Designing a minibinder for a ThiF family adenylyltransferase

A phenylalanine stands on a helix of the target, a ThiF family adenylyltransferase, with a tryptophan beside it and tyrosines on the preceding turns. What should a 93-residue helical minibinder set against this aromatic surface? Every structure here is a prediction, and every verdict on binding is inferred from those predictions without any measurement.

Target sequence: MESYIQGHKVAINALDFSTDIPLVFDRICQKHNIMVLHPYNLGWGGLVTVIAPDSLSLDSLIKPNEEFNEIKIVKYFSNYLKFWGHPQKWIDEILEEYCNEKEKLSPPQLSVGSWIVAGMCTHLLFKIATKREIKKFPEFYFSSINTD

Starting binder: QSYLERFAEFLENFFDDNPNPRLLVELFKQMMKRFERRRPDNGDDEKYDKYREIFEEILEELEENDDSGKTTSEIIARLIEIIEERRDEIEQQ

In silico complex, binder last:
Amino acid sequence: MESYIQGHKVAINALDFSTDIPLVFDRICQKHNIMVLHPYNLGWGGLVTVIAPDSLSLDSLIKPNEEFNEIKIVKYFSNYLKFWGHPQKWIDEILEEYCNEKEKLSPPQLSVGSWIVAGMCTHLLFKIATKREIKKFPEFYFSSINTD
Amino acid sequence: QSYLERFAEFLENFFDDNPNPRLLVELFKQMMKRFERRRPDNGDDEKYDKYREIFEEILEELEENDDSGKTTSEIIARLIEIIEERRDEIEQQ
């Protein structure tokens, strides 16, 4: 993992959060002064957050000794959006379905969300490459046609 | 619903389960920056100034407790006390 990120200023972390591997990857990148883009395909929308060498990491979303999972990330995003007056009822429905299933099934990955996050990541790569300002975790970028 | 009520709701709904007070500090600093950018031009300066005083009090409390060893729950309980004590001052305008 460490060796293949050498020579790059930016990495994209789309690893499965069923383990702590994505957190270890981010920690290694932060140590090596590499920004990490985290795309999240939410089906009808997309979300990207950036872990910078000098920002908080995603482990700030969990208690000590707690295992990290996607529910923590999506719950944070939903509450953040709700606070700023942009509640996303369809995200709450995803959270409810995900919490009610005991088998840890992933949310459906629609091609709509995949194209949205790909565009967002491409734009962020351009902004980073041209040294423009970007939002970093705990902020994030969100896009969806759904307005609930 | 006022910004104070939304912030209290956010604290209760999200941070009951979140152990890291540094996230709370960083989020609140961002909220302060957004609040200051939204200063109204329409003559509600007195209400804005009262909100700013409350947010400054909250930030002082967060910064004093950043290295205090207090749990996230203890910090949240104190912030909700500050919000509730000050909400009536804003609501009486």

Helix 1 of the binder runs along target K75, Y76, N79 and F83. A loop passes target S60, and helix 2 stretches from target L56 and P138 to Y80 and W84. Mutations always refer to the binder, and each design is built on, and compared with, the best design so far.

What happens with L27Y+R34Q, both in helix 2?

Result: The design ranks worse and is set aside. L27 lies against target Y76, Y80 and P138, and R34 against target W84. The mutant has no reliable predicted placement, so its contacts are unknown. Tyrosine may crowd the leucine's space, or glutamine may cover the tryptophan less well.

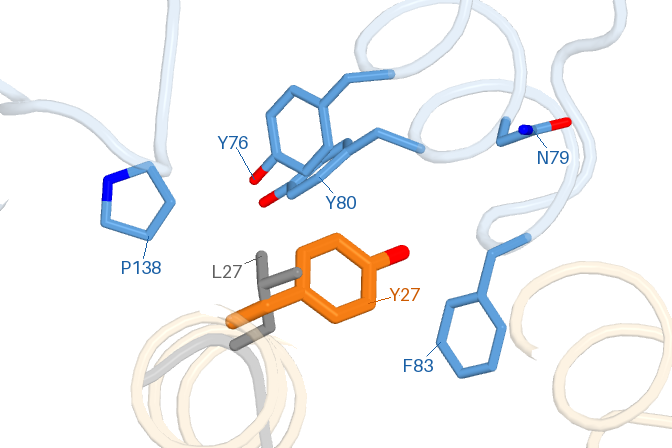
L27Y near target Y76, Y80 and P138, with the old side chain in gray, the new one in orange and target residues in blue. Only one of the repeated predictions is pictured each time, with dashes for its possible hydrogen bonds; some don't hold up in repeat predictions, and the text doesn't count them.

How does Y3L+E26V compare?

Result: It ranks about the same, so the starting design stays. Y3 only grazes target F83 and W84, whereas leucine settles against F83. V26 meets target L56 and P138 just as glutamate does, suggesting that this contact needs no charge.

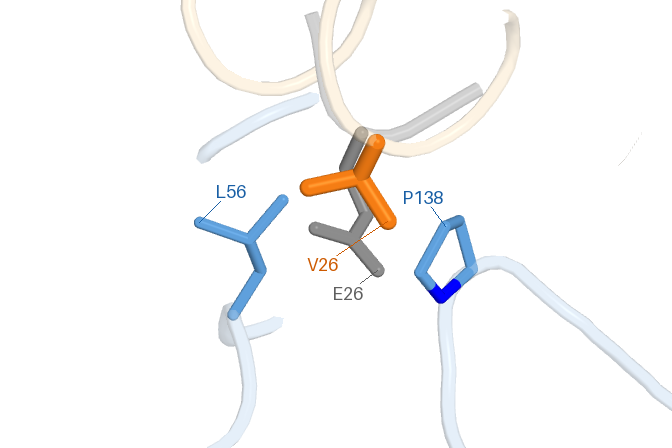
E26V beside target L56 and P138.

What about D17I+L23F+D45R, one mutation in each of the first three helices?

Result: Predicted affinity is far higher, and all three are carried forward. F23 keeps the leucine's contacts with target L56, S60, F137 and P138 and also reaches L61 and Y76, plausibly filling a hydrophobic hollow more fully. I17 gives up a salt bridge with target K75 to lie against K75 and Y76, with a backbone hydrogen bond to K72. Binder D16 takes over the salt bridge. Position 45 makes no lasting contact either way. The gain belongs to the set as a whole.

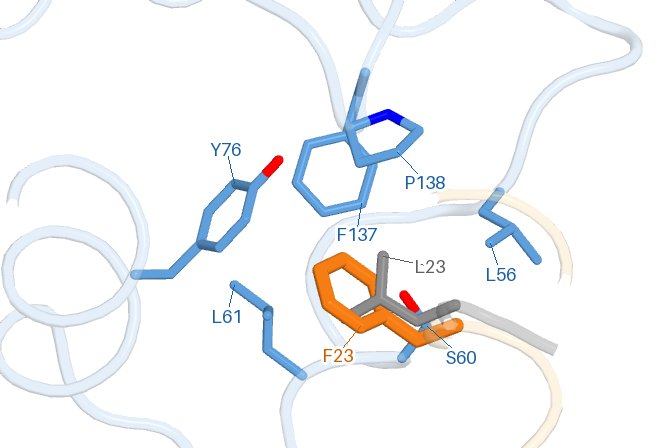
L23F among target L56, S60, L61, Y76, F137 and P138.

What comes of N18G+Q30S, in the loop and helix 2?

Result: Predicted affinity is essentially unchanged, and neither is kept. N18 rests on target K63, while glycine forms a hydrogen bond with it, backbone to backbone. The short S30 retains target E139 but loses P138.

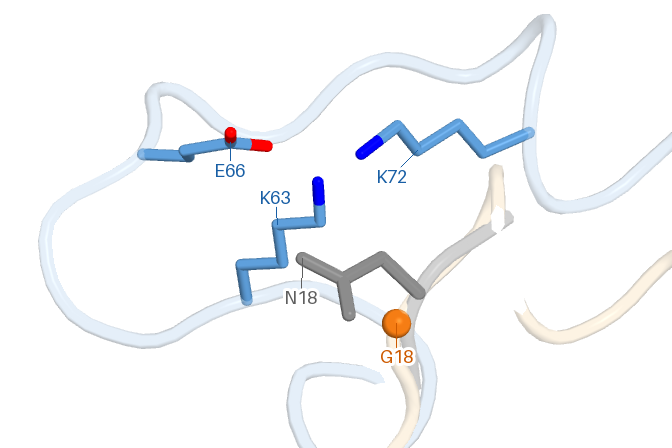
N18G near target K63, E66 and K72.

Where does P19L+F23L land?

Result: It ranks far worse and is dropped. Position 19 touches target L61 either way, but L23 holds only target S60 and P138, losing L56, L61, Y76 and F137. An underfilled hollow is a likely cause, though removing proline may also loosen the loop.

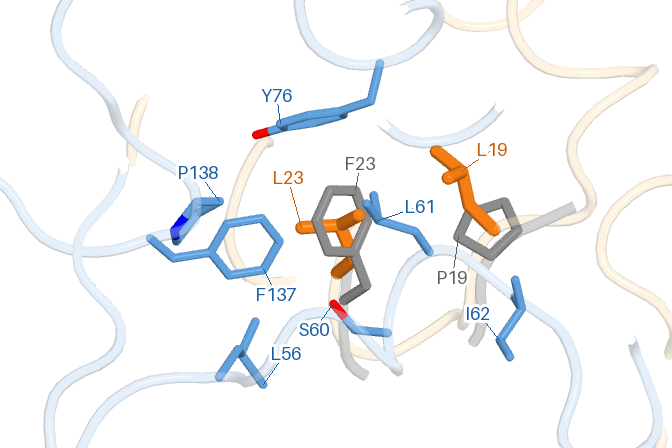
F23L and P19L near target L56, S60, L61, Y76 and F137.

How does N18Y+F23E+R38L fare?

Result: The combination is computed to be strongly unfavorable and is discarded. The original residues touch target K63, the hollow around F137, and W84, respectively, but the new complex cannot be modelled with confidence. A carboxylate would be costly to bury in that hollow, making F23E a suspect, though an unproven one.

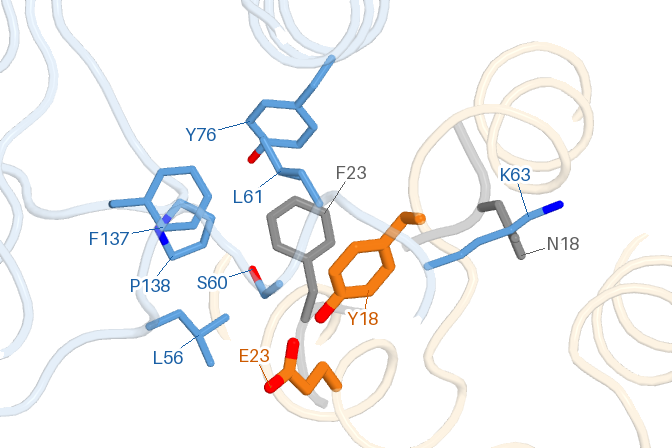
F23E and N18Y near target L61, K63, Y76 and F137.

And F7Q+F23T+L27F?

Result: Predicted affinity is far lower, so none is adopted. Again there is no trustworthy arrangement to inspect. F7Q removes a ring from target F83, F23T puts a small polar residue in the hollow, and L27F adds bulk beside target Y76 and Y80. Any of these could contribute.

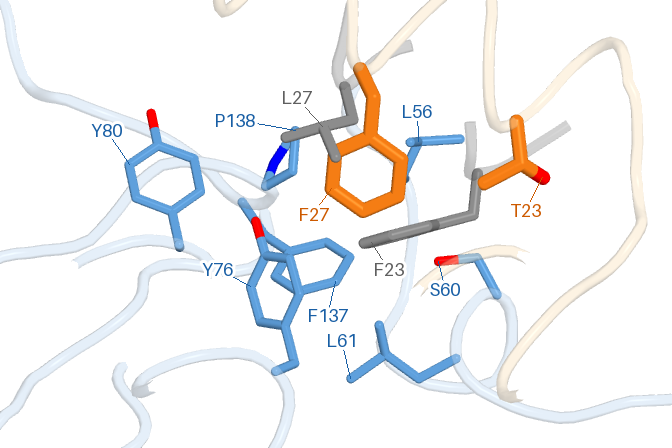
F23T and L27F near target L61, Y76, Y80, F137 and P138.

What does N13S+L27F do?

Result: This design ranks worse and is not kept. S13 still touches target N79 but loses the asparagine's hydrogen bond to it. F27 has the same partners as leucine, while binder M31, a turn away, loses target Y80 and W84. The larger ring may disturb its neighbor's fit.

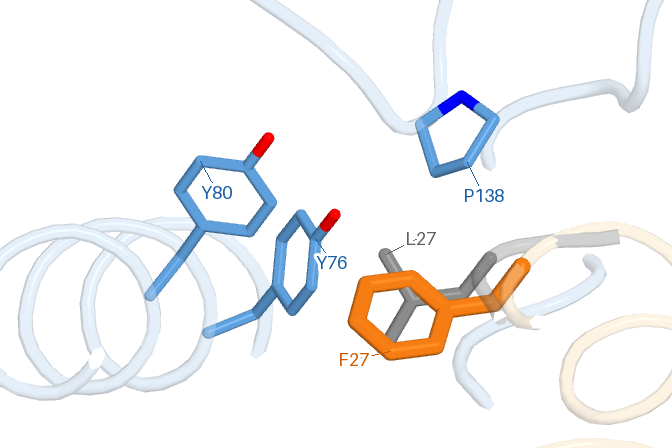
L27F beside target Y76, Y80 and P138.

How about F7I+F10T, both in helix 1?

Result: The pair is computed to be highly unfavorable and is left behind. I7 still touches target F83. F10 spans target N79, Y80 and F83, but threonine keeps only N79, adding a backbone hydrogen bond to it. That bond probably cannot replace the lost nonpolar cover, and both new residues branch at the beta carbon, which suits helices poorly.

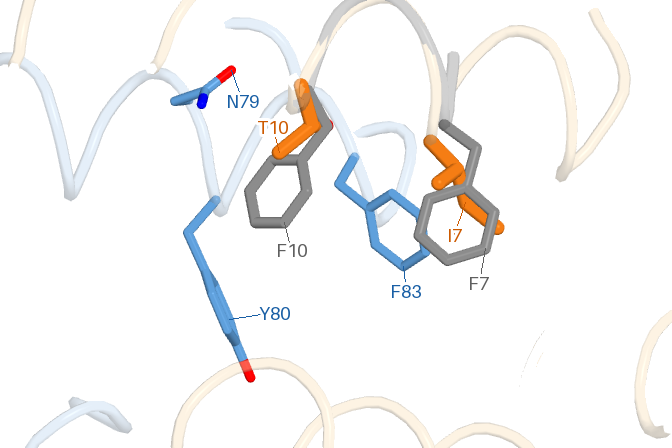
F10T and F7I near target N79, Y80 and F83.

What follows from F7M+N20T?

Result: The design ranks better and becomes the best design so far. Flexible methionine takes the ring's place against target F83. T20 preserves the asparagine's contact and backbone pairing with target S60 and adds a hydrogen bond to that residue's backbone, presumably through its hydroxyl. This may steady the loop, though M7 could share the credit.

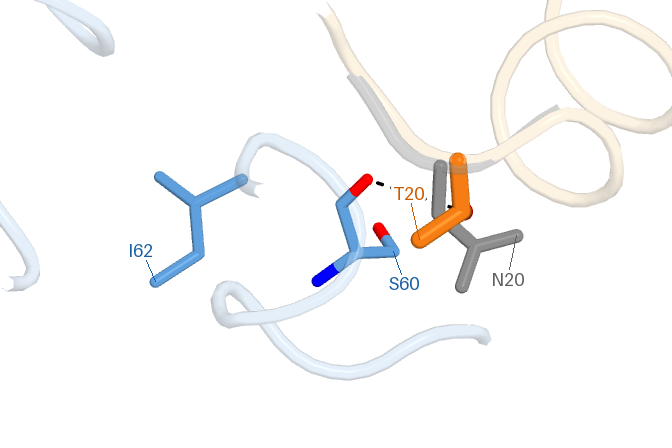
N20T near target S60 and I62.

Does F14L+Y51N change the ranking?

Result: Hardly at all, and the pair is not retained. F14 lies on target Y76, which leucine only brushes, so this contact seems to matter little. Position 51, in helix 3, has no steady hold on the target in either form.

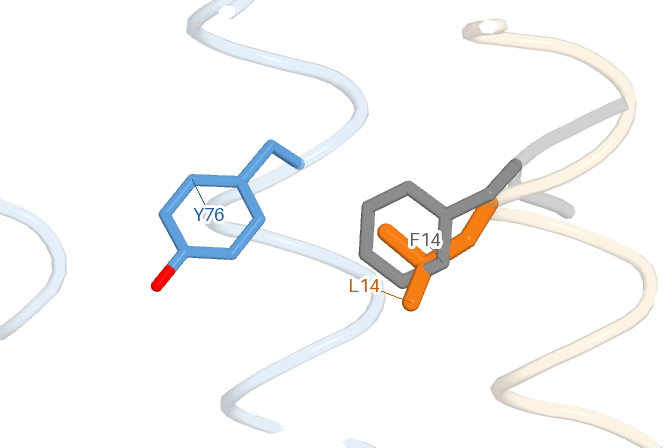
F14L beside target Y76.

What is the effect of R6F+L27M+M31F?

Result: Predicted affinity is much lower, and the design is passed over. F6 stays on target F83 but cannot make arginine's hydrogen bond to its backbone. M27 and F31 both lose target Y80 while keeping their other partners. Hydrophobic character alone is apparently not enough here.

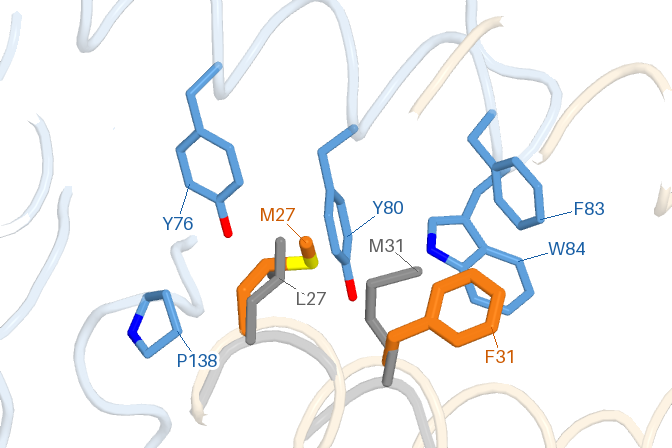
M31F and L27M near target Y76, Y80, F83, W84 and P138.

How does Y3L+R22E perform?

Result: It is computed to be favorable, and both mutations are carried forward. Position 3 touches target F83 before and after, and position 22 only skims target L56. Binder I17 gains target L61 but loses K75 and its backbone bond to K72, and binder N18 leaves target K63. These contacts do not explain the gain. Y3L made no net difference alongside E26V earlier, so the charge reversal or the changed background may matter.

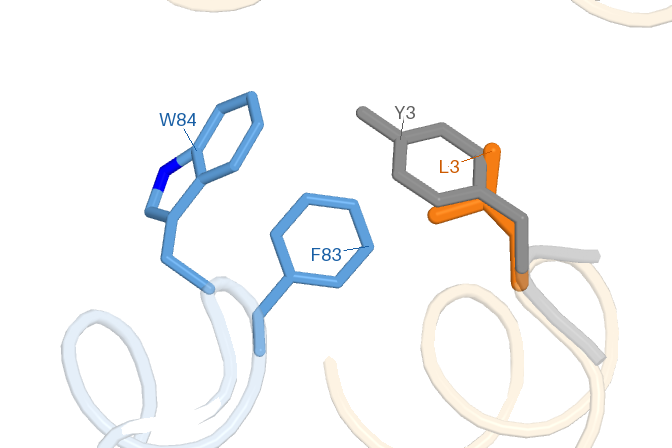
Y3L beside target F83 and W84.

What happens with Q30T+K47T+D66M?

Result: The ranking stays about level, and the best design so far stands. T30 keeps touching target E139 but loses the glutamine's hydrogen bond to its backbone, along with target P138. Positions 47 and 66, in helix 3, make no persistent contact before or after.

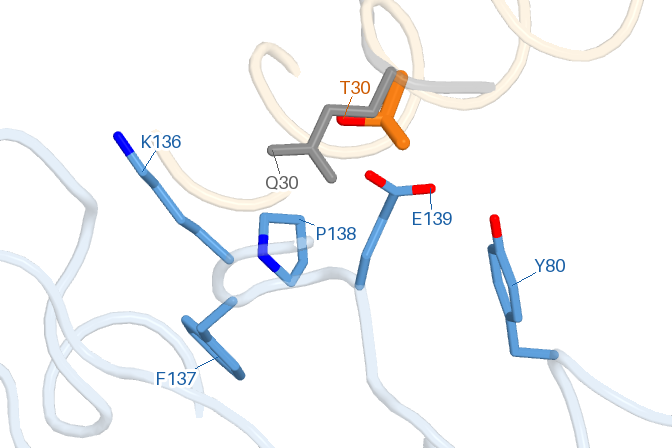
Q30T near target F137, P138 and E139.

Where does F10L+E26V fall?

Result: Predicted affinity is similar, so neither is adopted. L10 loses target Y80 but still covers N79 and F83, and V26 keeps target L56 and P138. Leucine appears to be an adequate stand-in for the ring at position 10.

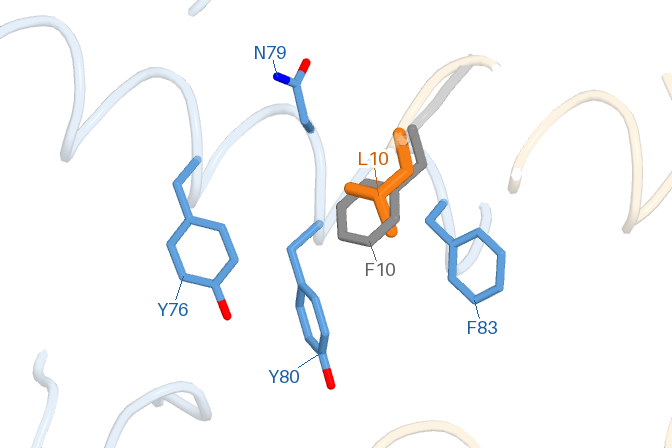
F10L near target Y76, N79, Y80 and F83.

What about N13A+E26V+Q30T?

Result: The design ranks about the same and is not carried forward. A13 and T30 still touch target N79 and E139, respectively, without the hydrogen bonds, and V26 keeps the glutamate's partners. These bonds seem dispensable, perhaps because water can replace them. That also points toward L27F as the likelier problem in N13S+L27F.

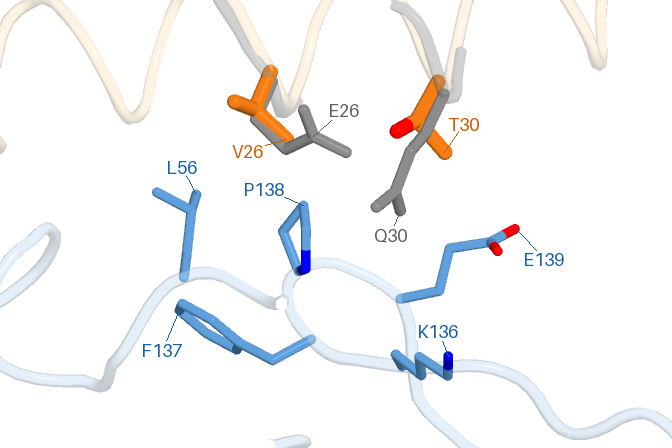
Q30T and E26V near target L56, P138 and E139.

How does R6W+F10I compare?

Result: It ranks far worse and is set aside. W6 lies on target K82 and F83 but lacks the hydrogen bond to the F83 backbone. I10 touches target N79 and F83, as the tolerated leucine did, so the explanation may lie in its beta branching or in the loss of arginine. Binder L27 also loses target P138, and binder M31 loses target Y80.

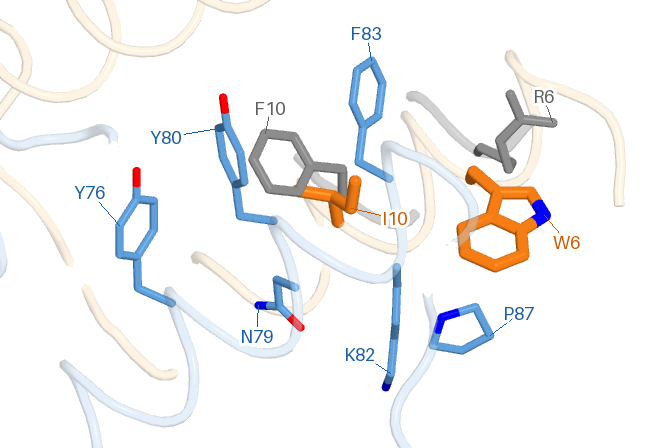
F10I and R6W near target N79, Y80, K82 and F83.

The best design overall carries Y3L+F7M+D17I+N20T+R22E+L23F+D45R. It ranks far better than the start, and its interface is predicted with confidence.

Final binder: QSLLERMAEFLENFFDINPTPEFLVELFKQMMKRFERRRPDNGDREKYDKYREIFEEILEELEENDDSGKTTSEIIARLIEIIEERRDEIEQQ

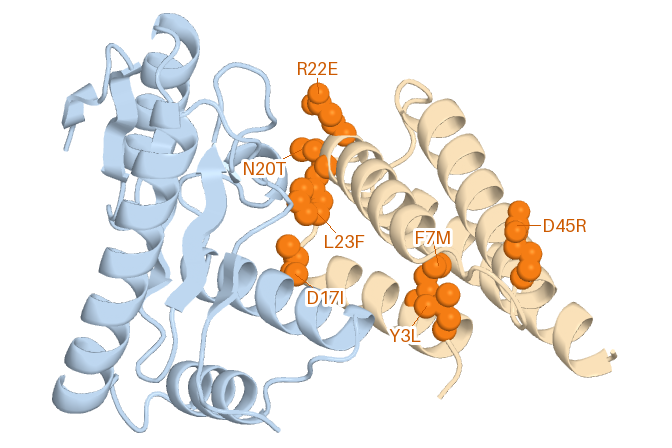
The final complex, with the target in pale blue, the binder in pale orange and the side chains that differ from the start as orange spheres.

So what does this target want? Since the mutations came in groups, each preference is an inference. The predictions favor a large aromatic residue at binder position 23, among target L61, Y76, F137 and P138, with leucine at 27 and methionine at 31 against target Y80. Around target F83 they favor leucine at binder position 3, methionine at 7, phenylalanine or leucine at 10, and arginine at 6 to bond with the backbone. Near the binder's loop, they favor isoleucine at 17 against target Y76, aspartate at 16 for target K75, and threonine at 20 for the backbone of target S60. Glutamate at 22 accompanies a gain for unclear reasons, while binder positions 13, 14, 26 and 30 tolerate the smaller residues tried.

The predictions argue against smaller or charged residues at binder position 23, aromatic rings or methionine at 27, beta-branched residues at 10, and trading the arginine at 6 for a ring.